# Design review: a nanobody against a bacterial DUF488 protein

The starting design is a 126-residue nanobody (VHH), modelled with its CDR3 along a strand of a bacterial DUF488 domain-containing protein.

Target sequence: MLVRIKRIYDEPEAEDGERILVDRLWPRGCRKEKAKLDAWMKDVAPSAELRRWFDHKPERWAKFKERYQAELKDNPALDGLRERAATKTVTLLYGSSNRNLNQAVVLAEFLADRC

Starting binder sequence: EVQLVESGGGLVQPGGSLRLSCAASGRISSINPMAWYRQAPGKGRELVAGISSSGSTKYADSVKGRFTISRDNAKNTLYLQMNSLRPEDTAVYYCVARALVFSPNRPNILELRTYWGQGTLVTVSS

Here is the predicted structure of the unmutated complex.
């Protein structure tokens, strides 16, 4: 299994496999025809409350990871994502300009726990 | 390129102690989890212990109370303190990690990959 993480604004590639947007809100300035999404899984994204609290502040990253992982443990929307990742390459797409401190990083690490 | 390099293996008498180390190097965005596996002669690889970046740990039943896993997040280094060693602990010990790494040809893309070290031999014999 290969999981990739990529900004939705980066060029789509054949190596991306299944292209899955994991933002709760549609990214600003992103056109659906150019995004070439296979799915928009907004229900795996952090809650609006958690996203607003984190506000991309680096000092909150460790606590954000902990809280988001807690949201994921009981999230039934993950079943579909795990099933897709088990059989093919999945690229998690996000809108944030911070390539290292975003929810897709945490989600990828969470998927890796038993794979 | 990411590399995991183990050290600290050797020959030790039963009841003795060893401390294994595993240094991770390369361009890494994050590394989590990390683990030790072992493979005895003629057997498959088995999990010994694992640790997350938050410090949460898991141990095989056969090593609980004798082995302690730890990590230094600043140095990306994994440790295994092995006490009260027994002949059945004889094996090659492998460091394993999952890491988000930058693609060699595409620095804007992170990929989740699993890395294995080459192993360090531990022999427990009288």
């Amino acid at each position: 299994m290969l999981v990739r993480i990529k900004r939705i604004y980066d060029e789509p590639e054949a190596e991306d496999g299944e292209r899955i947007l994991v933002d709760r809100l549609w990214p600003r300035g992103c056109r659906k025809e150019k995004a070439k999404l296979d799915a928009w899984m907004k229900d795996v994204a952090p809650s609006a409350e958690l996203r607003r609290w984190f506000d991309h502040k680096p000092e909150r990253w460790a606590k954000f990871k902990e809280r988001y992982q807690a949201e994921l443990k009981d999230n039934p929307a993950l079943d579909g994502l795990r099933e897709r990742a088990a059989t093919k390459t999945v690229t998690l797409l996000y809108g944030s300009s911070n390539r290292n401190l975003n929810q897709a990083v945490v989600l990828a690490e969470f998927l890796a726990d038993r794979c | 390129e990411v590399q995991l390099v183990e050290s600290g293996g050797g020959l030790v008498q039963p009841g003795g102690s060893l401390r294994l180390s595993c240094a991770a190097s390369g361009r890494i965005s994050s590394i989590n989890p990390m683990a030790w596996y072992r493979q005895a002669p003629g057997k498959g690889r088995e999990l010994v212990a694992g640790i997350s970046s938050s410090g949460s740990t898991k141990y095989a039943d056969s090593v609980k109370g004798r082995f302690t896993i730890s990590r230094d997040n600043a140095k990306n280094t994994l440790y295994l303190q092995m006490n009260s060693l027994r002949p059945e602990d004889t094996a090659v010990y492998y460091c394993v990690a999952r890491a988000l790494v930058f693609s060699p040809n595409r620095p804007n893309i992170l990929e989740l990959r699993t890395y294995w070290g080459q192993g360090t031999l531990v022999t427990v014999s009288s």

Numbering is sequential along each chain and follows no antibody scheme. Binder Leu110 and Leu112 form backbone hydrogen bonds with target Ile5 and Val3, respectively. Binder Ile109 rests against target Arg4 and Lys6, and binder Glu111 forms a salt bridge with that arginine. In CDR1, binder Ser29 and Ser30 hydrogen-bond to target Asn100 and Glu109.

All structures and outcomes here are computed, and none has been confirmed by experiment. Each step mutates the incumbent, the best design so far, and is compared with it.

## 1. Arg106Ala and Leu110Tyr

Calculations indicate that Arg106Ala with Leu110Tyr disfavors complex formation. In the incumbent, binder Arg106 forms a salt bridge with target Glu13, while binder Leu110 pairs with the target strand. The variant cannot be placed reliably, so its contacts are unknown and neither mutation can be singled out. The starting design stays.

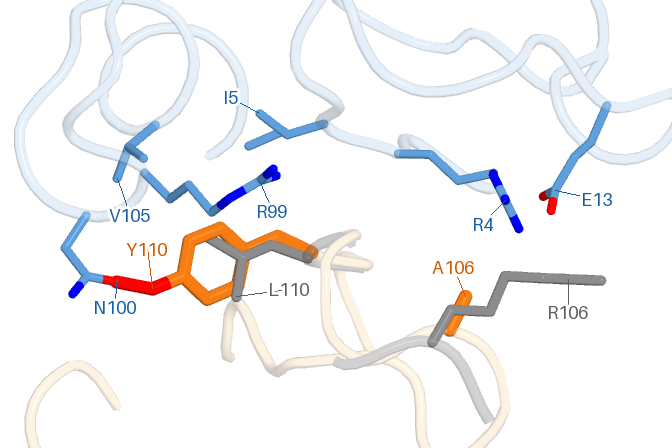
Leu110Tyr and Arg106Ala are shown with old side chains in gray, new ones in orange, and target residues including Arg4, Ile5 and Glu13 in blue. Each close-up shows one of several predicted models, with close polar atoms joined by dashes; some don't hold up in repeat predictions, and the text doesn't count them.

## 2. Arg98Leu and Arg106Ser

Predicted binding after Arg98Leu and Arg106Ser is about the same. Binder Leu98 still lies against target Ala112 but lacks the arginine's hydrogen bond to its backbone. Binder Ser106 only grazes target Glu13. The lost salt bridge may be worth little because Arg106 also brings positive charge close to target Arg4. Neither mutation is kept.

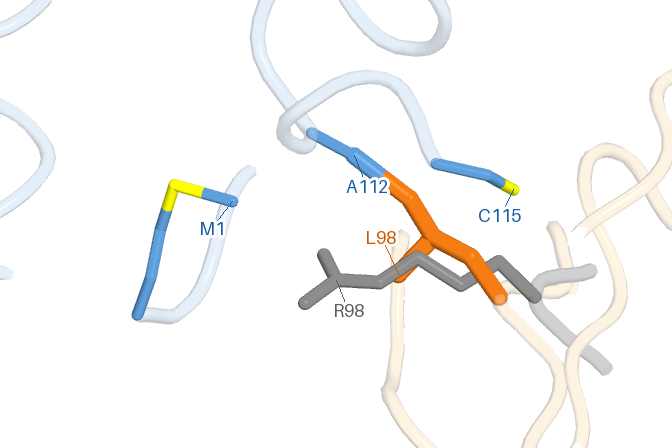
Arg98Leu is shown beside target Met1, Ala112 and Cys115.

## 3. Asn32Gly and Arg106Asn

The Asn32Gly and Arg106Asn mutations boost predicted affinity. Binder position 32, in CDR1, trades a marginal contact with target Glu109 for one with Asp113, and binder Asn106 has no consistent partner. Relief of repulsion from target Arg4 could help, although serine offers that too in step 2. Glycine might also ease the CDR1 backbone, but the contacts do not settle the cause. Both mutations carry forward.

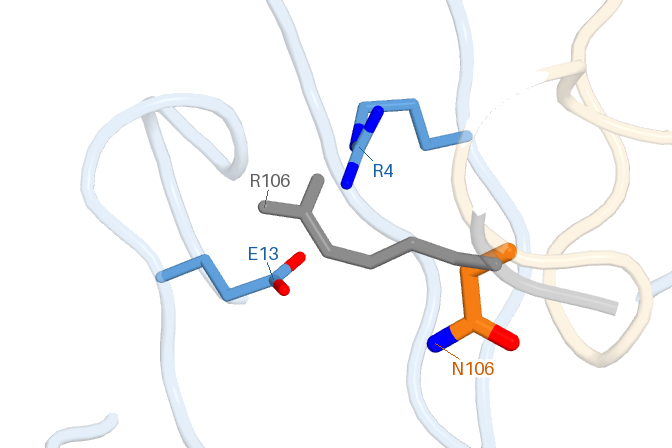
Arg106Asn is shown with target Arg4 and Glu13.

## 4. Arg98Leu and Thr114Ala

The Arg98Leu and Thr114Ala variant, set against the incumbent, is a roughly equivalent binder in the model. Binder Leu98 again gives up the hydrogen bond, this time touching target Ala112 and Cys115, while binder Ser53 gains a backbone hydrogen bond to target Asp113. Binder position 114 makes no lasting contact in either form. Nonpolar packing at position 98 appears to be an adequate substitute, but the incumbent stands.

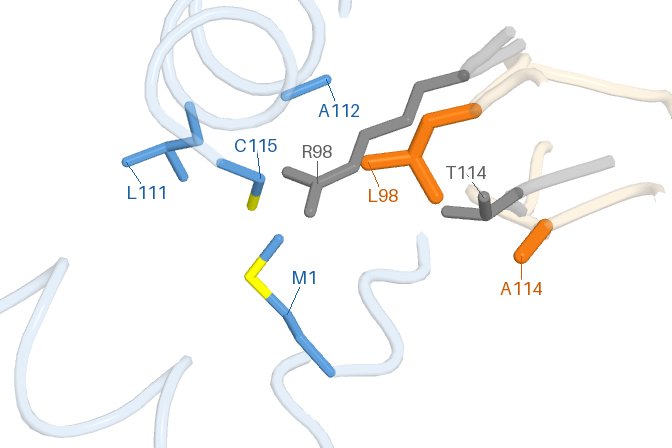
Arg98Leu and Thr114Ala appear with target Met1, Leu111, Ala112 and Cys115.

## 5. Ile109Phe

Calculations indicate that Ile109Phe strongly disfavors complex formation. The CDR3 side chain keeps its contact with target Lys6 but exchanges Arg4 for Asp10, and binder Leu112 picks up target Ala108. A nonpolar ring may be a poor neighbor for the acidic aspartate, though these modest changes hardly explain so large a drop. The mutation is discarded.

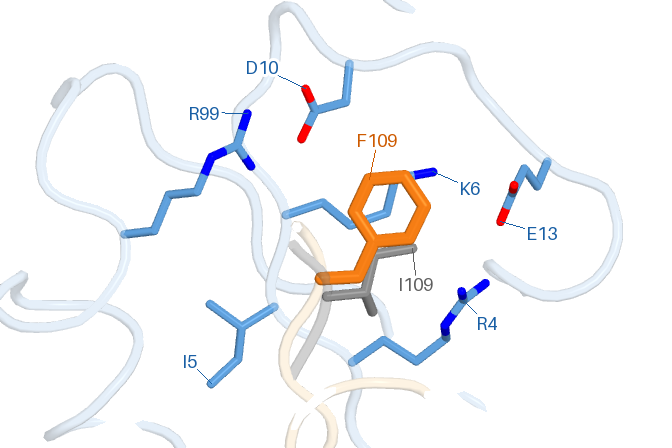
Ile109Phe is shown among target residues including Arg4, Lys6 and Asp10.

## 6. Ser53Arg and Arg98Asp

Binding after Ser53Arg and Arg98Asp is predicted to be far weaker. In the incumbent, CDR2 residue Ser53 brushes target Gln69 and Asp113, and binder Arg98 engages target Ala112. The variant yields no dependable pose. A short, acidic aspartate may lack the packing that arginine and leucine both offer, or the large Arg53 may crowd the interface. Neither is retained.

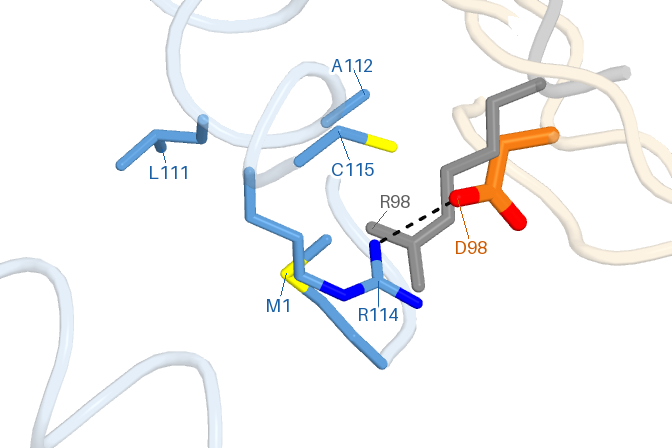
Arg98Asp appears with target Met1, Leu111, Ala112, Arg114 and Cys115.

## 7. Ser29Phe and Ile109Tyr

The Ser29Phe and Ile109Tyr mutations raise computed affinity. Binder Ser29 by now only skims target Asn100, whereas Phe29 settles against both Asn100 and Val105, plausibly burying more nonpolar surface. Binder Tyr109 moves from target Arg4 and Lys6 to Lys6 and Asp10, just as phenylalanine does in step 5. Its hydroxyl may suit that charged patch better, or Phe29 may outweigh a cost at position 109. Both join the incumbent.

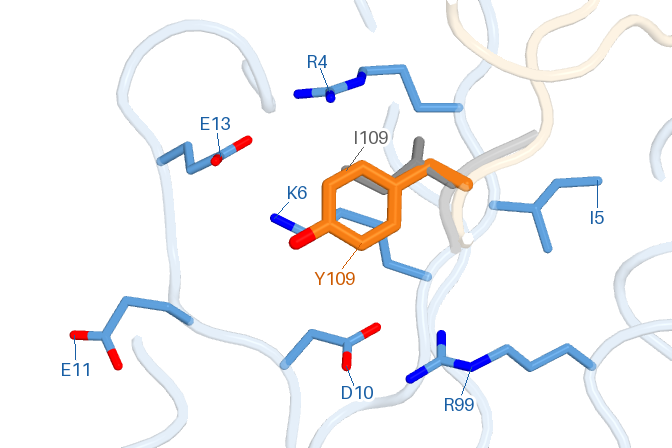
Ile109Tyr is shown among target residues including Arg4, Lys6 and Asp10.

## 8. Leu110Tyr and Leu112Pro

Against the incumbent, the Leu110Tyr and Leu112Pro variant is modelled as a much weaker binder. The two binder leucines bond to the backbone of target Ile5 and Val3 and also pack against those residues. Proline has no amide hydrogen and fits poorly in paired strands, so it probably disrupts this arrangement, and the bulky tyrosine may contribute. No trustworthy pose is available to confirm either idea. Both leucines stay.

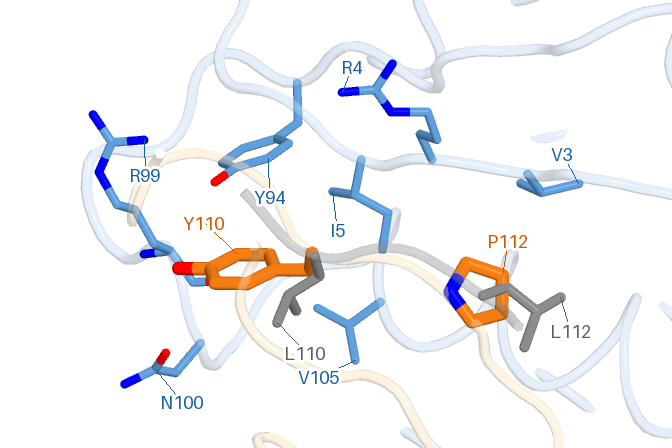
Leu110Tyr and Leu112Pro appear with target residues including Val3, Arg4 and Ile5.

## 9. Asn108Tyr and Leu110Asp

In the calculations, Asn108Tyr with Leu110Asp heavily disfavors complex formation. Binder Asn108 ordinarily sits against target Arg99 and makes a backbone hydrogen bond to it, while binder Leu110 covers target Ile5. Placing a charge against that nonpolar residue is probably costly, but the variant's placement is uncertain and Tyr108 may share the blame. The incumbent is unchanged.

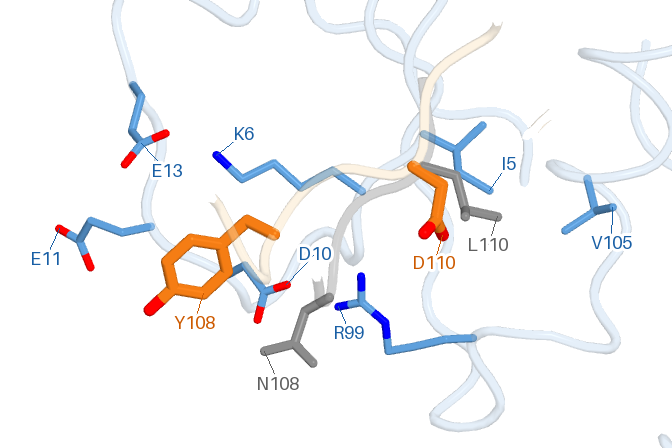
Leu110Asp and Asn108Tyr are shown with target residues including Ile5, Arg99 and Val105.

## 10. Ser30Arg and Leu112Gly

Expected binding after Ser30Arg and Leu112Gly is much weaker. In the incumbent, binder Ser30 hydrogen-bonds to target Glu109, and binder Leu112 spans target Val3 and Ala112. Glycine removes the side chain joining strand to helix and loosens the backbone. That is a plausible cause, but with two mutations and no reliable pose it remains an inference. Both are dropped.

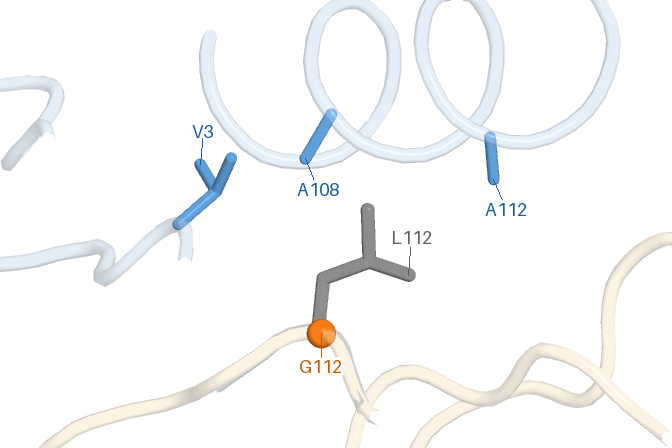
Leu112Gly is shown with target Val3, Ala108 and Ala112, with the variant laid onto the earlier design's pose.

## 11. Leu112Arg

The Leu112Arg mutation severely compromises predicted affinity. This change alone leaves the model unable to settle on a binding mode. The leucine's partners, target Val3 and Ala112, are nonpolar and presumably accommodate a long, charged side chain poorly. The binder keeps Leu112.

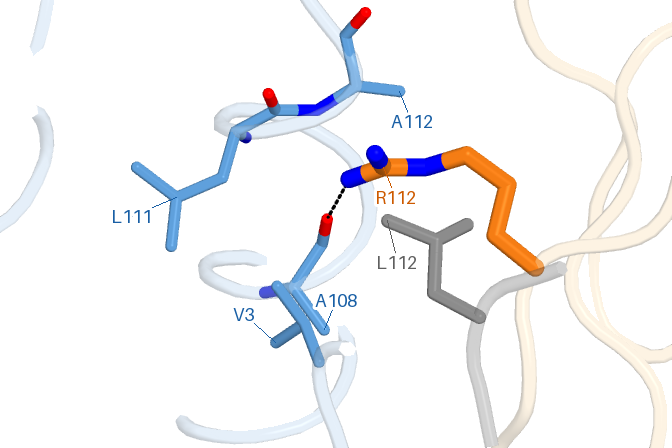
Leu112Arg appears beside target Val3, Ala108, Leu111 and Ala112.

## 12. Phe29Ser and Pro33Ser

The Phe29Ser and Pro33Ser variant is a weaker predicted binder than the incumbent. Binder position 29 loses its packing against target Asn100 and Val105. Binder Pro33 rests on target Ala112 and Asp113, whereas Ser33 hydrogen-bonds to the Ala112 backbone. Binder Arg98 also loses target Cys115. The new polar contacts apparently fail to repay the lost packing, though the cost cannot be divided between the mutations. Phe29 and Pro33 remain.

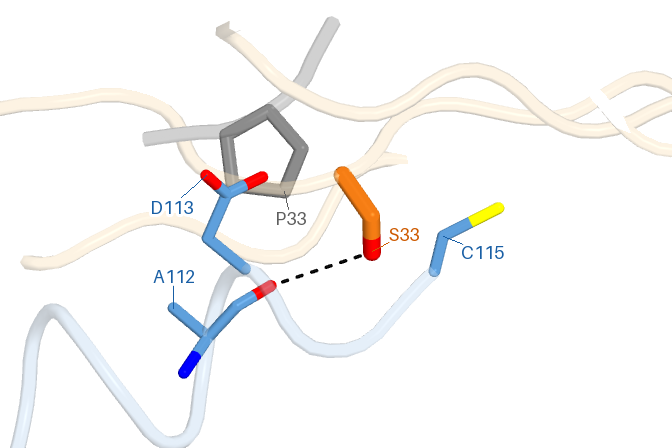
Pro33Ser is shown with target Ala112, Asp113 and Cys115.

## 13. Asn105Arg

Calculations indicate that Asn105Arg favors complex formation. Binder Asn105, in CDR3, has no regular target contact, but the longer arginine forms salt bridges with target Glu13 and Glu15. Like the original binder Arg106, it comes near target Arg4, and reaching both glutamates probably outweighs that repulsion. The mutation carries forward.

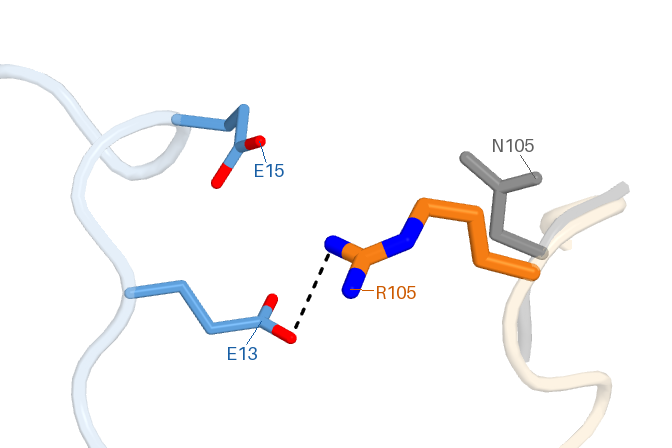
Asn105Arg is shown with target Glu13 and Glu15.

## 14. Leu100Met and Leu112Trp

Modelled binding after Leu100Met and Leu112Trp is far weaker. Binder Trp112 keeps the leucine's contacts and adds target Ala108 and Glu109. Binder Met100 keeps target Ile5 but swaps Glu109 for Val105. Elsewhere, binder Asn108 gains a backbone hydrogen bond to target Arg99, and binder Glu111 meets target Leu2.

Meanwhile, binder Phe29 loses target Val105 and binder Ser30 loses its hydrogen bond to target Glu109. The new CDR3 side chains may be displacing CDR1 from the helix, so added contacts need not mean a better fit. Neither mutation is kept.

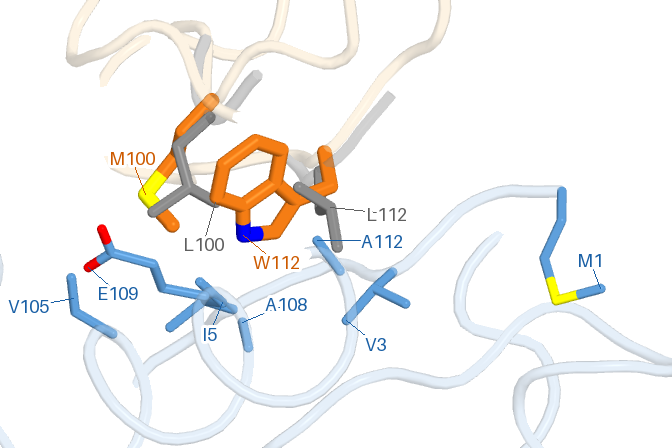
Leu112Trp and Leu100Met appear with target residues including Val3, Ile5, Val105 and Glu109.

## 15. Leu110Val

The Leu110Val mutation lowers predicted affinity. Binder Val110 preserves both the backbone bond and the packing with target Ile5, yet the pose shifts. Binder Leu100 loses target Ile5 and Glu109. Binder Ser53 trades a hydrogen bond to target Asp113 for bonds to Gln69 and Glu109, and binder Ser54 also bonds to Gln69. The shorter, beta-branched valine seems to seat the nanobody differently. Leu110 stays.

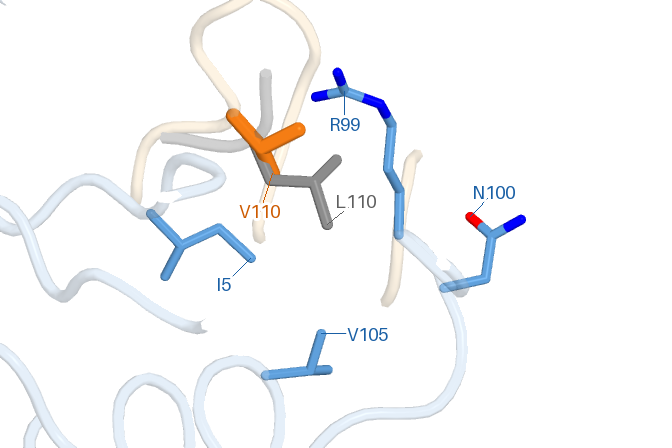
Leu110Val is shown with target Ile5, Arg99, Asn100 and Val105.

## The final design

The best design overall comes from step 13. It carries Ser29Phe, Asn32Gly, Asn105Arg, Arg106Asn and Ile109Tyr, ranks far above the start in the predictions, and has a confidently modelled interface.

Final binder sequence: EVQLVESGGGLVQPGGSLRLSCAASGRIFSIGPMAWYRQAPGKGRELVAGISSSGSTKYADSVKGRFTISRDNAKNTLYLQMNSLRPEDTAVYYCVARALVFSPRNPNYLELRTYWGQGTLVTVSS

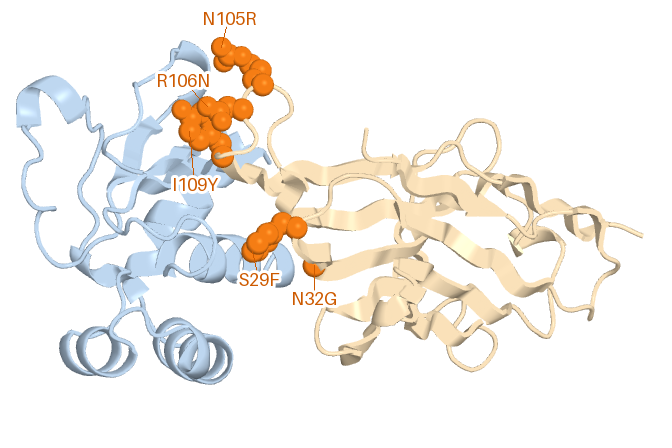
The whole final complex shows the target in pale blue and the binder in pale orange, with side chains that differ from the start as orange spheres.

## What this target wants from a binder

The predictions favor a CDR3 that pairs its backbone with target Val3 and Ile5, with leucines at binder positions 110 and 112 and Glu111 between them facing target Arg4. They also favor arginine at binder position 105, reaching target Glu13 and Glu15, the only gain traced to a single mutation.

Around this core, the preferred design covers the target helix with nonpolar binder residues Phe29, Pro33 and Leu100, and hydrogen-bonds to it through the small Ser30 and Ser53. Evidence for these comes from paired mutations. Binder position 98 appears to accept arginine or leucine, and position 106 needs no salt bridge.

The clearest binder substitutions to avoid, each unfavorable alone in the model, are phenylalanine at 109, valine at 110 and arginine at 112. Tyrosine at 109 is supported only alongside Phe29. Every variant that replaces Leu110 or Leu112 ranks lower, so the predictions favor keeping both leucines and seeking further contacts around them.